The target is the bacterial protein ApaG: MSAENKILIEVFPRYIADQSMPSAHKYAFAYTIKITNAGATAAKLISRHWLITDANGKVEDVRGEGVIGKTPYLKPGEEFTYTSGALIETAVGVMQGEYTMLSDSGENFDVPIPRFTLSIPRTLH

The starting design is an 86-residue minibinder: GVEKELKELEKEGMRMQDSSPKEYKKFLKRMIKVLKKARKEGIPISPALLSFFFLVFIFALLASEDEFDEELLSAYEELKAIKKAQ

Backbone model:
């Protein structure tokens, strides 16, 4: 077992049409994230860091402790899933970031969140 | 003025990704105070901005799934009352 600190991140974004107002440049998205400890050592999620970039190049830099008020502790094989939201001013944008985890070994390590697109579905580009 | 406070709320609300129920409650309480001030001053709130505030409330509900939260419900009822009055 060569990867003691192995965290898998899966992201499922979706457009919330009924909460968006394109005429006012407001586009609402939800994203569900599944976090799995595929490593050999338990670890706790301590903090998150997001970069949200819209199609105009506007970047929001967001940092905070935990996710949705939680600092999940994941034993090997355990998973945690949560849903949160983002509002951007364009029909397309990108989210990327990282979580900071604290290993039971006592060391912090960062887990990159795969970059993902926020986009309205089935739209002519 | 109130217009500036509304713009600051909108900017803040767009940066609340993965925020806690406590952070959402603080935002919603401040939002309600500013909206009541706008009503007293006769300043209308655009439909777009009201929709934005309802969306932040929805994200607050998602974050509070594991916690009882009468304060969020109270904030929702205040938003409904403001929308109805306009």
């Amino acid at each position: 077992m060569s990867a003691e600190n192995k965290i898998l991140i899966e992201v499922f974004p979706r457009y919330i049409a009924d909460q968006s107002m394109p005429s006012a440049h407001k586009y609402a998205f939800a994203y569900t994230i599944k976090i799995t400890n595929a490593g050999a050592t338990a670890a706790k999620l301590i903090s998150r860091h997001w970069l949200i970039t819209d199609a105009n190049g506007k970047v929001e830099d967001v940092r905070g402790e935990g996710v949705i008020g939680k600092t999940p502790y994941l034993k090997p094989g355990e998973e945690f899933t949560y849903t949160s939201g983002a509002l951007i001013e364009t029909a397309v944008g990108v989210m990327q970031g990282e979580y900071t985890m604290l290993s039971d070994s006592g060391e912090n390590f960062d887990v990159p969140i795969p970059r993902f697109t926020l986009s309205i579905p089935r739209t002519l580009h | 003025g109130v217009e500036k406070e509304l713009k600051e709320l909108e900017k803040e609300g767009m940066r609340m990704q993965d925020s806690s129920p406590k952070e959402y409650k603080k935002f919603l309480k401040r939002m309600i105070k500013v909206l009541k001030k706008a009503r007293k001053e006769g300043i209308p709130i655009s439909p777009a901005l009201l929709s934005f505030f309802f969306l932040v409330f929805i994200f607050a509900l998602l974050a509070s799934e594991d916690e009882f939260d009468e304060e969020l419900l109270s904030a929702y009822e205040e938003l409904k009352a403001i929308k109805k009055a306009q």

The site spans several of ApaG's strands and the loops beside them. It includes aromatic residues (Tyr31, Trp50, Tyr82), a stretch of small and nonpolar residues from Ser84 to Ile88, and charged residues such as Lys26, Glu60 and Glu89. All structures and binding effects here are computed predictions, not experimental measurements. Each variant is made from the incumbent, the best design so far, and compared with it. Substitutions are always in the binder.

Should I expect Phe59Asp to boost binding? Phe59, in the binder's third helix, rests against target Gly85 and Ala86.

Result: No, expect a decline. Asp59 finds no lasting partner, and binder Asp18 loses its side-chain hydrogen bond to target Ser84. A short, charged side chain is probably a poor replacement for a ring that covers small, uncharged residues. The starting design stays.

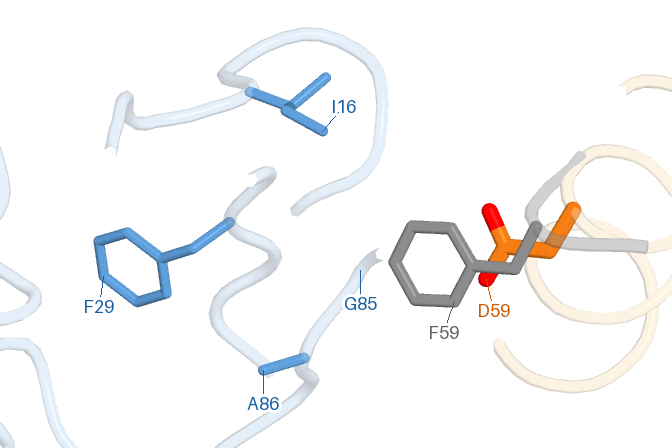
Phe59Asp near target Gly85 and Ala86, with the old side chain gray, the new one orange and target residues blue. In every panel, a dashed line is a polar contact in that particular model; the text goes by what most predictions agree on, which may be fewer bonds.

If the Gln17Val variant were made, would it be expected to lose grip? Loop residue Gln17 touches target Ile52 and Ala86, and its backbone hydrogen-bonds to target Arg48.

Result: No, its predicted grip stays about the same. Val17 keeps the backbone bond and lies against target Trp50 and Val62 instead, apparently trading one nonpolar contact for a comparable one. It is not adopted.

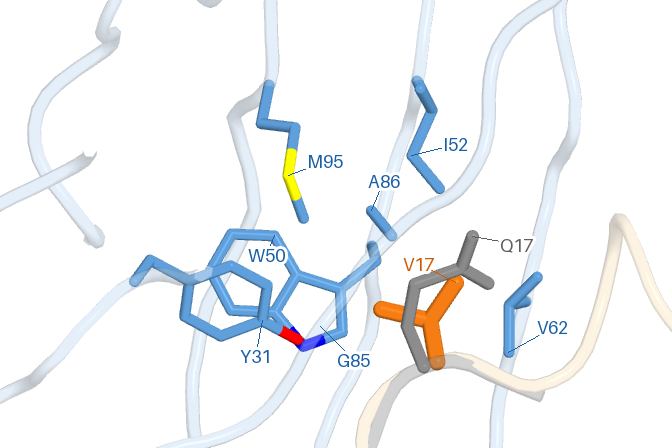
Gln17Val among target Trp50, Ile52, Val62 and Ala86.

Verdict on Asp18Gly? Loop residue Asp18 hydrogen-bonds to target Tyr31, Trp50, Tyr82 and Ser84 and touches target Arg48 and Val67. Its backbone bonds to target Ile68 and Ser84.

Result: Predicted to be strongly detrimental, and discarded. The binder can no longer be placed reliably on the target. Glycine removes the carboxylate and makes the backbone more flexible, which probably undoes an anchoring network.

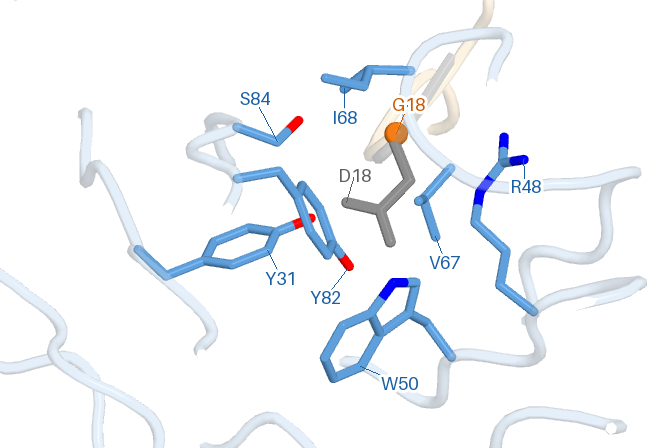
Asp18Gly with target Tyr31, Trp50, Tyr82 and Ser84.

Should I expect Phe52Val to boost binding? Phe52, in the third helix, leans on target Leu87.

Result: Yes, a boost is predicted. Val52 touches both Leu87 and Lys26 of the target. Binder Met14 also reaches target Lys26, and binder Pro47 meets target Met21, although binder Leu55 and Phe59 give up some packing. The smaller side chain may let the helix settle more comfortably. This variant becomes the incumbent.

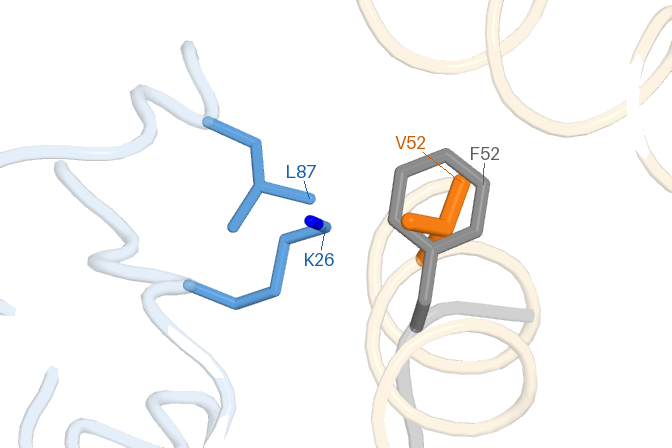
Phe52Val beside target Lys26 and Leu87.

If Glu10Lys, Gln17Val and Ala48Leu were combined, would the modelled binder lose grip? Glu10, in the first helix, forms a salt bridge with target Lys26 but lies near the like-charged target Glu89. Gln17 contacts target Arg48, Ile52 and Ala86, while Ala48, in the third helix, touches target Lys26.

Result: Yes, its predicted grip loosens greatly. Lys10 pairs with target Glu89, Val17 shifts to target Trp50 and Val62, and Leu48 still touches target Lys26. Binder Ser51 loses its hydrogen bond to target Gln19, and binder Val52 leaves target Lys26. Gln17Val was neutral earlier, so the charge reversal or the bulkier leucine is the likelier cause, but neither is isolated. None is kept.

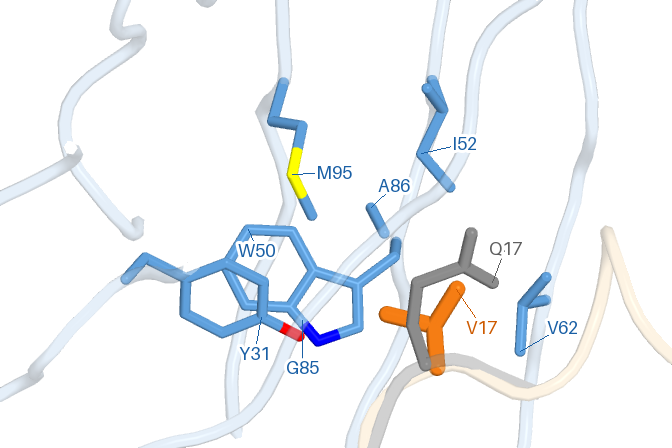
The Gln17Val part of this variant, with target Trp50, Ile52 and Val62.

Verdict on Ile43Val? Ile43 sits in a binder loop and has no persistent contact with the target.

Result: Predicted to be beneficial, and carried forward. Val43 makes no lasting contact either. Elsewhere, binder Leu55 gains target Ala86 and binder Lys83 gains target Met21, while binder Ser51 loses its bond to target Gln19 and binder Val52 leaves target Lys26. The effect may be indirect, as the contacts do not clearly explain it.

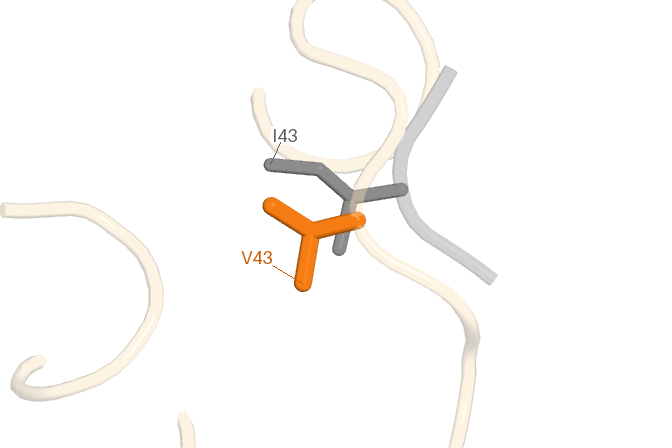
Ile43Val, with no target residue close enough to draw.

Should I expect Met14Arg to boost binding? Met14, in the first helix, nestles against target Lys26, Leu87, Ile88 and Glu89.

Result: No, expect a steep decline. Arg14 forms salt bridges with target Glu60 and Glu89, but it abandons target Leu87 and Ile88 and approaches the positive target Lys26 and Lys58. The new ion pairs probably cannot repay the lost nonpolar packing and added repulsion. Met14 stays.

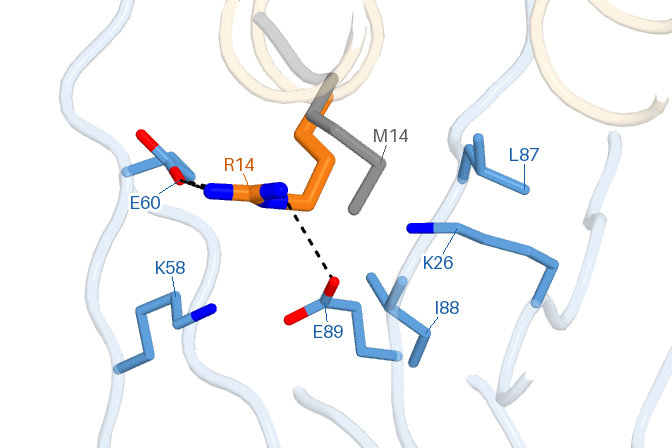
Met14Arg amid target Lys26, Lys58, Glu60, Leu87 and Glu89.

If the Asp18Leu variant were made, would it be expected to lose grip? Asp18 still hydrogen-bonds to target Tyr31, Trp50, Tyr82 and Ser84.

Result: Yes, its predicted grip loosens drastically, and no dependable bound arrangement emerges. Leucine is roughly aspartate's shape, but its side chain cannot accept hydrogen bonds. Together with the glycine variant, this suggests that the aromatic pocket needs a partner for its polar groups, beyond simply being filled. Asp18 stays.

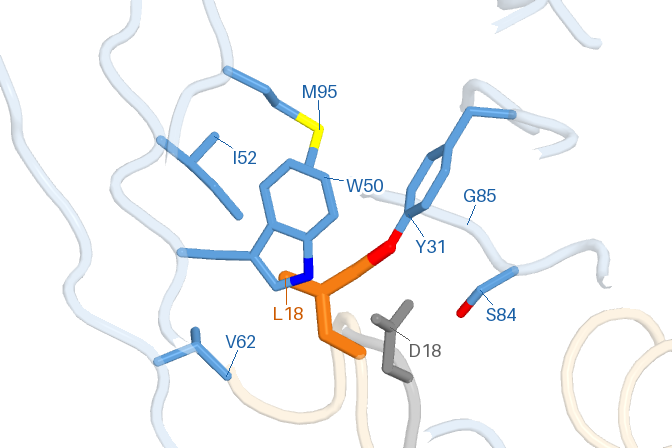
Asp18Leu with target Tyr31, Trp50, Ile52 and Ser84.

Verdict on Pro47Glu, Ser51Ala and Val52Phe together? These third-helix residues touch target Met21, Lys26 and Leu87, respectively.

Result: Predicted to be strongly detrimental, so the incumbent stands. Glu47 only grazes target Met21, Ala51 moves against that same methionine, and Phe52 keeps target Leu87. Binder Met14 and Ala48 both lose target Lys26. Restoring the large ring reverses an earlier gain and may contribute, but the substitutions cannot be separated here.

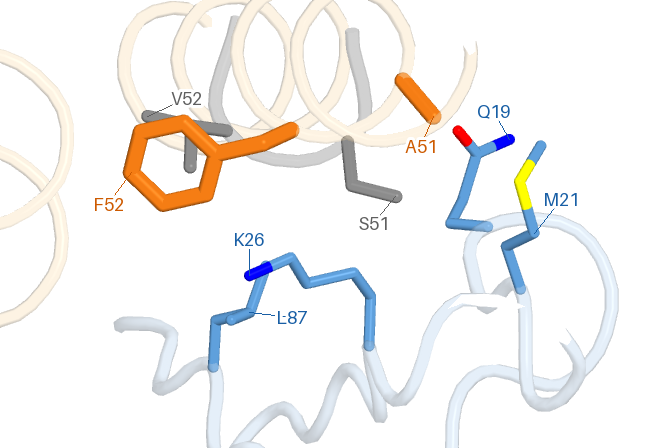
Ser51Ala and Val52Phe near target Gln19, Met21, Lys26 and Leu87.

Should I expect Leu55Ala to boost binding? Leu55, in the third helix, lies against target Ala86 and Leu87.

Result: Yes, a boost is predicted. Ala55 retains only target Leu87, but binder Ser51 gains target Met21 and binder Val52 regains target Lys26. Binder Tyr24 now hydrogen-bonds to target Ser84 in place of the binder's Asp18 side chain. Although binder Ala48 and Phe59 lose some packing, less bulk may seat the helix better against the strand. Ala55 joins the incumbent.

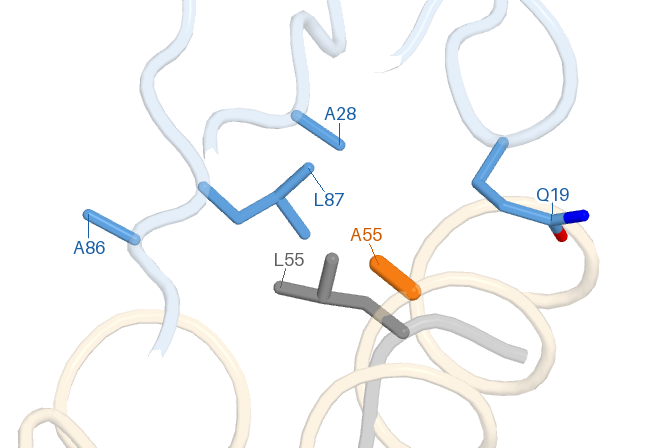
Leu55Ala facing target Gln19, Ala28, Ala86 and Leu87.

If the Asp66Glu variant were made, would its modelled grip weaken? Asp66 lies in a binder loop without a regular target partner.

Result: No, expect much the same grip. Glu66 also stays clear of the target, and binder Val52 slips off target Lys26. Keeping the same charge outside the interface plausibly matters little. The substitution is dropped.

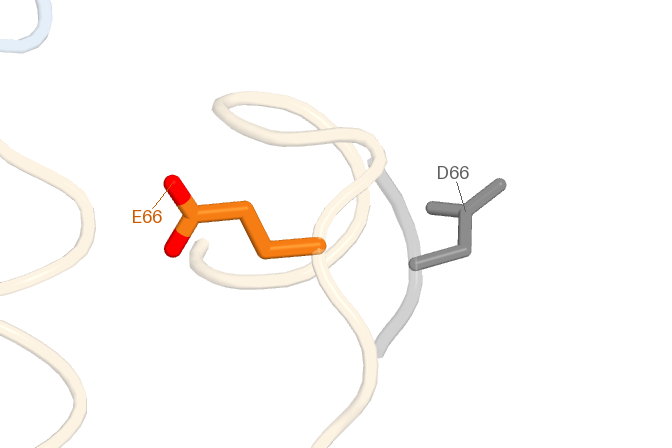
Asp66Glu, with the old binder laid onto the new pose and no target residue near enough to draw.

Verdict on Pro47Glu alone? In the incumbent, Pro47 only brushes target Met21 and Ala24.

Result: Predicted to be neutral, and not retained. Glu47 settles against target Met21 without forming a salt bridge. This peripheral position seems tolerant, which suggests that the earlier loss with Ser51Ala and Val52Phe owed more to those substitutions, though the incumbent has since changed.

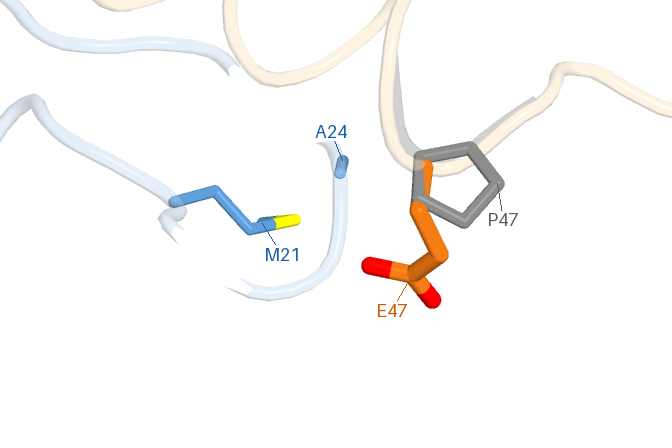
Pro47Glu beside target Met21 and Ala24.

Should I expect Ile58Phe to boost binding? Ile58, in the third helix, touches target Gln19.

Result: No, expect essentially no change. Phe58 keeps target Gln19 and extends to target Ile16, but the added contact with this loop is apparently too modest to matter alone. The incumbent is unchanged.

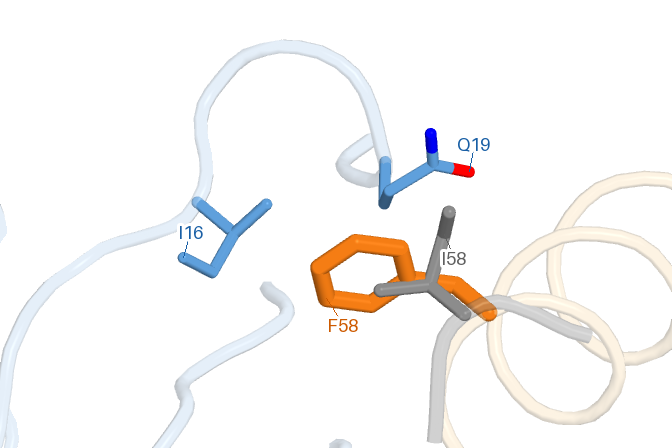
Ile58Phe next to target Ile16 and Gln19.

If the Leu62Met variant were made, would it be expected to lose grip? Leu62, late in the third helix, rests on target Thr83.

Result: No, its computed grip holds about level. The longer, flexible Met62 spreads across target Ala30, Thr83 and Ser84. The cost of ordering that side chain may offset the wider contact. This variant is set aside.

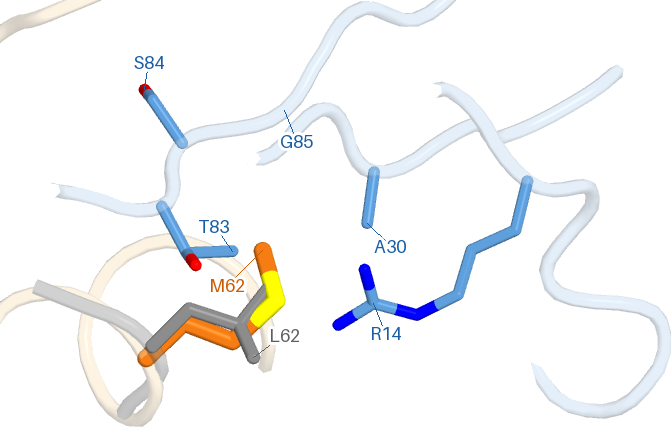
Leu62Met over target Ala30, Thr83 and Ser84.

Verdict on Arg15Leu, Ala48Gln and Val52Gln together? Arg15, in the first helix, forms a salt bridge with target Glu60 and hydrogen-bonds to the backbone of target Asp61. Ala48 skims target Ala24 and Lys26, and Val52 contacts target Lys26 and Leu87.

Result: Predicted to be detrimental, and not kept. Leu15 touches target Glu60 and Val62 without the polar bonds, Gln48 meets target Ala24, and Gln52 hydrogen-bonds to target Lys26 while keeping target Leu87. Binder Glu65 gains a salt bridge with target Lys70, but binder Glu10 and Met14 lose packing against target Lys26. Losing the arginine's bonds is a plausible cause, though it is not tested alone.

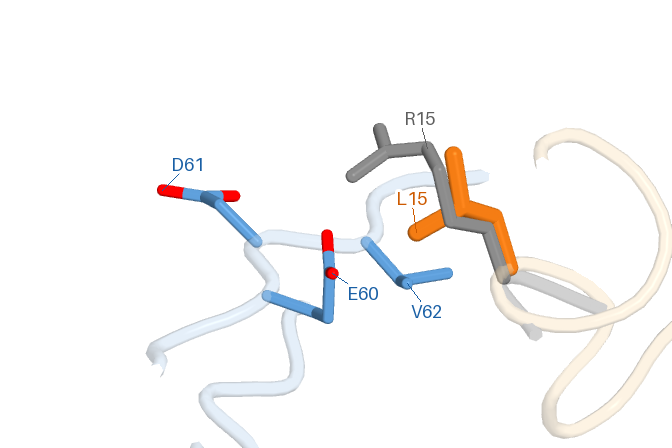
The Arg15Leu part of this variant, with target Glu60, Asp61 and Val62.

Should I expect Ile58Phe, Leu61Gln and Leu62Met together to boost binding? Ile58 touches target Gln19 and Leu62 touches target Thr83, while Leu61, on the same helix, has no sustained target contact.

Result: Yes, a boost is predicted, and all three enter the incumbent. Phe58 covers target Ile16 and Gln19, Met62 spans target Ala30, Thr83 and Ser84, and Gln61 stays off the target. Binder Glu65 pairs with target Lys70. Ile58Phe and Leu62Met were each neutral alone, so small benefits may add up, or Gln61 may help indirectly.

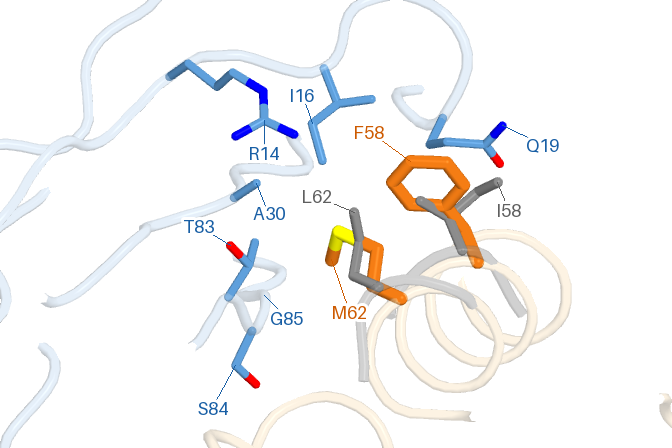
Leu62Met and Ile58Phe with target Ile16, Gln19, Ala30, Thr83 and Ser84.

If the Phe58Trp variant were made, would its modelled grip weaken? Phe58 lies against target Ile16 and Gln19.

Result: No, its predicted grip is about the same. Trp58 keeps both partners and adds target Ala30, while binder Met62 loses target Ala30 and Thr83. The larger ring seems to gain surface at its neighbor's expense. Phe58 stays.

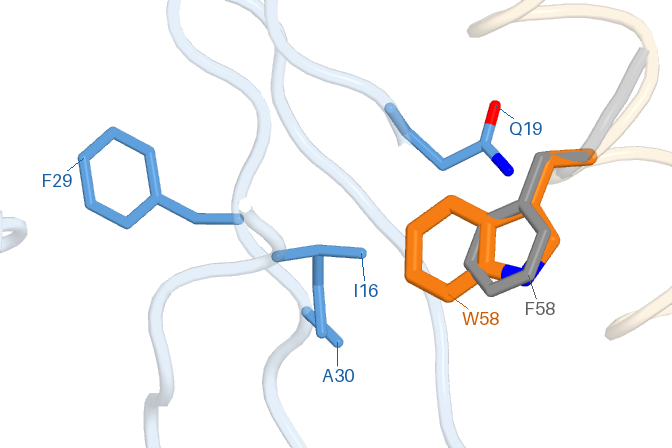
Phe58Trp near target Ile16, Gln19 and Ala30.

Verdict on Asp18Asn, Phe58Pro and Glu65Gln together? The Asp18 side chain hydrogen-bonds to target Tyr31, Trp50 and Tyr82, Phe58 touches target Ile16 and Gln19, and loop residue Glu65 pairs with target Lys70.

Result: Predicted to be strongly detrimental, and rejected. No trustworthy placement remains from which to read contacts. Asparagine removes the pocket residue's charge, proline may disrupt the helix, and glutamine cannot form a salt bridge. Any of these could contribute.

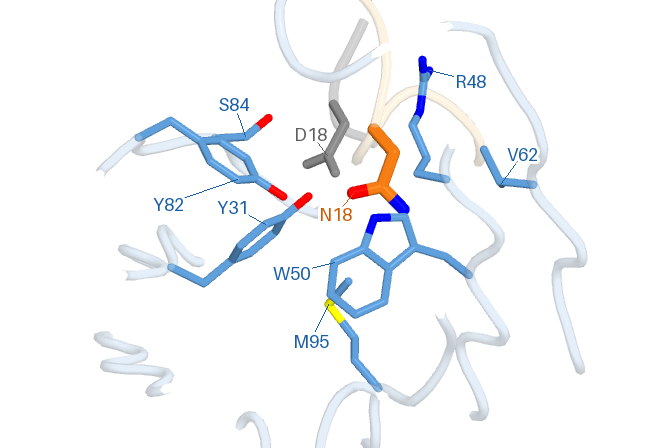
Asp18Asn near target Tyr31, Trp50 and Tyr82, with the variant laid onto the earlier design's pose.

The best design overall carries Ile43Val, Phe52Val, Leu55Ala, Ile58Phe, Leu61Gln and Leu62Met. It is predicted to bind far better than the starting design, and its interface is modelled with confidence.

Its sequence is: GVEKELKELEKEGMRMQDSSPKEYKKFLKRMIKVLKKARKEGVPISPALLSVFFAVFFFAQMASEDEFDEELLSAYEELKAIKKAQ

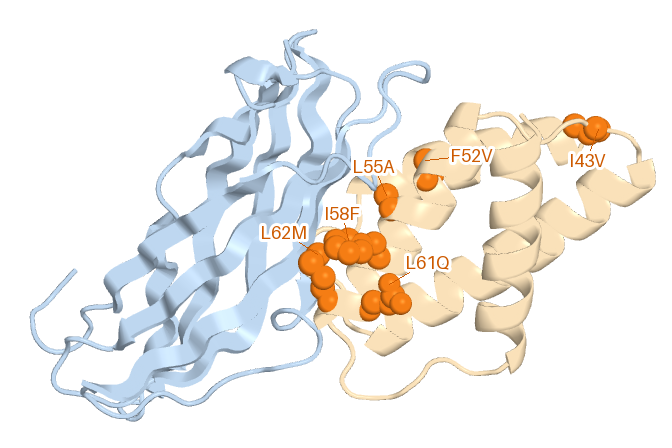
The whole final complex, with the target pale blue, the binder pale orange and side chains that differ from the start as orange spheres.

Against ApaG, the predictions favor an aspartate at binder position 18, hydrogen-bonded to target Tyr31, Trp50 and Tyr82, in a loop whose backbone bonds to target Arg48, Ile68 and Ser84. In the first helix, they favor a nonpolar methionine at 14 against target Leu87 and Ile88. Binder Glu10 and Arg15 complement target Lys26 and Glu60, though the support for keeping them comes only from combined substitutions.

Along the third helix, the predictions favor small nonpolar side chains at 52 and 55 beside target Leu87, and phenylalanine at 59 over target Gly85 and Ala86. Binder Phe58, Gln61 and Met62 are favored as a set, and binder Val43 appears to help from outside the interface. The changes to avoid are glycine or leucine at 18, arginine at 14, aspartate at 59, and renewed bulk at 52 or 55. Extra contacts or salt bridges do not by themselves ensure better predicted binding, especially when they displace existing packing.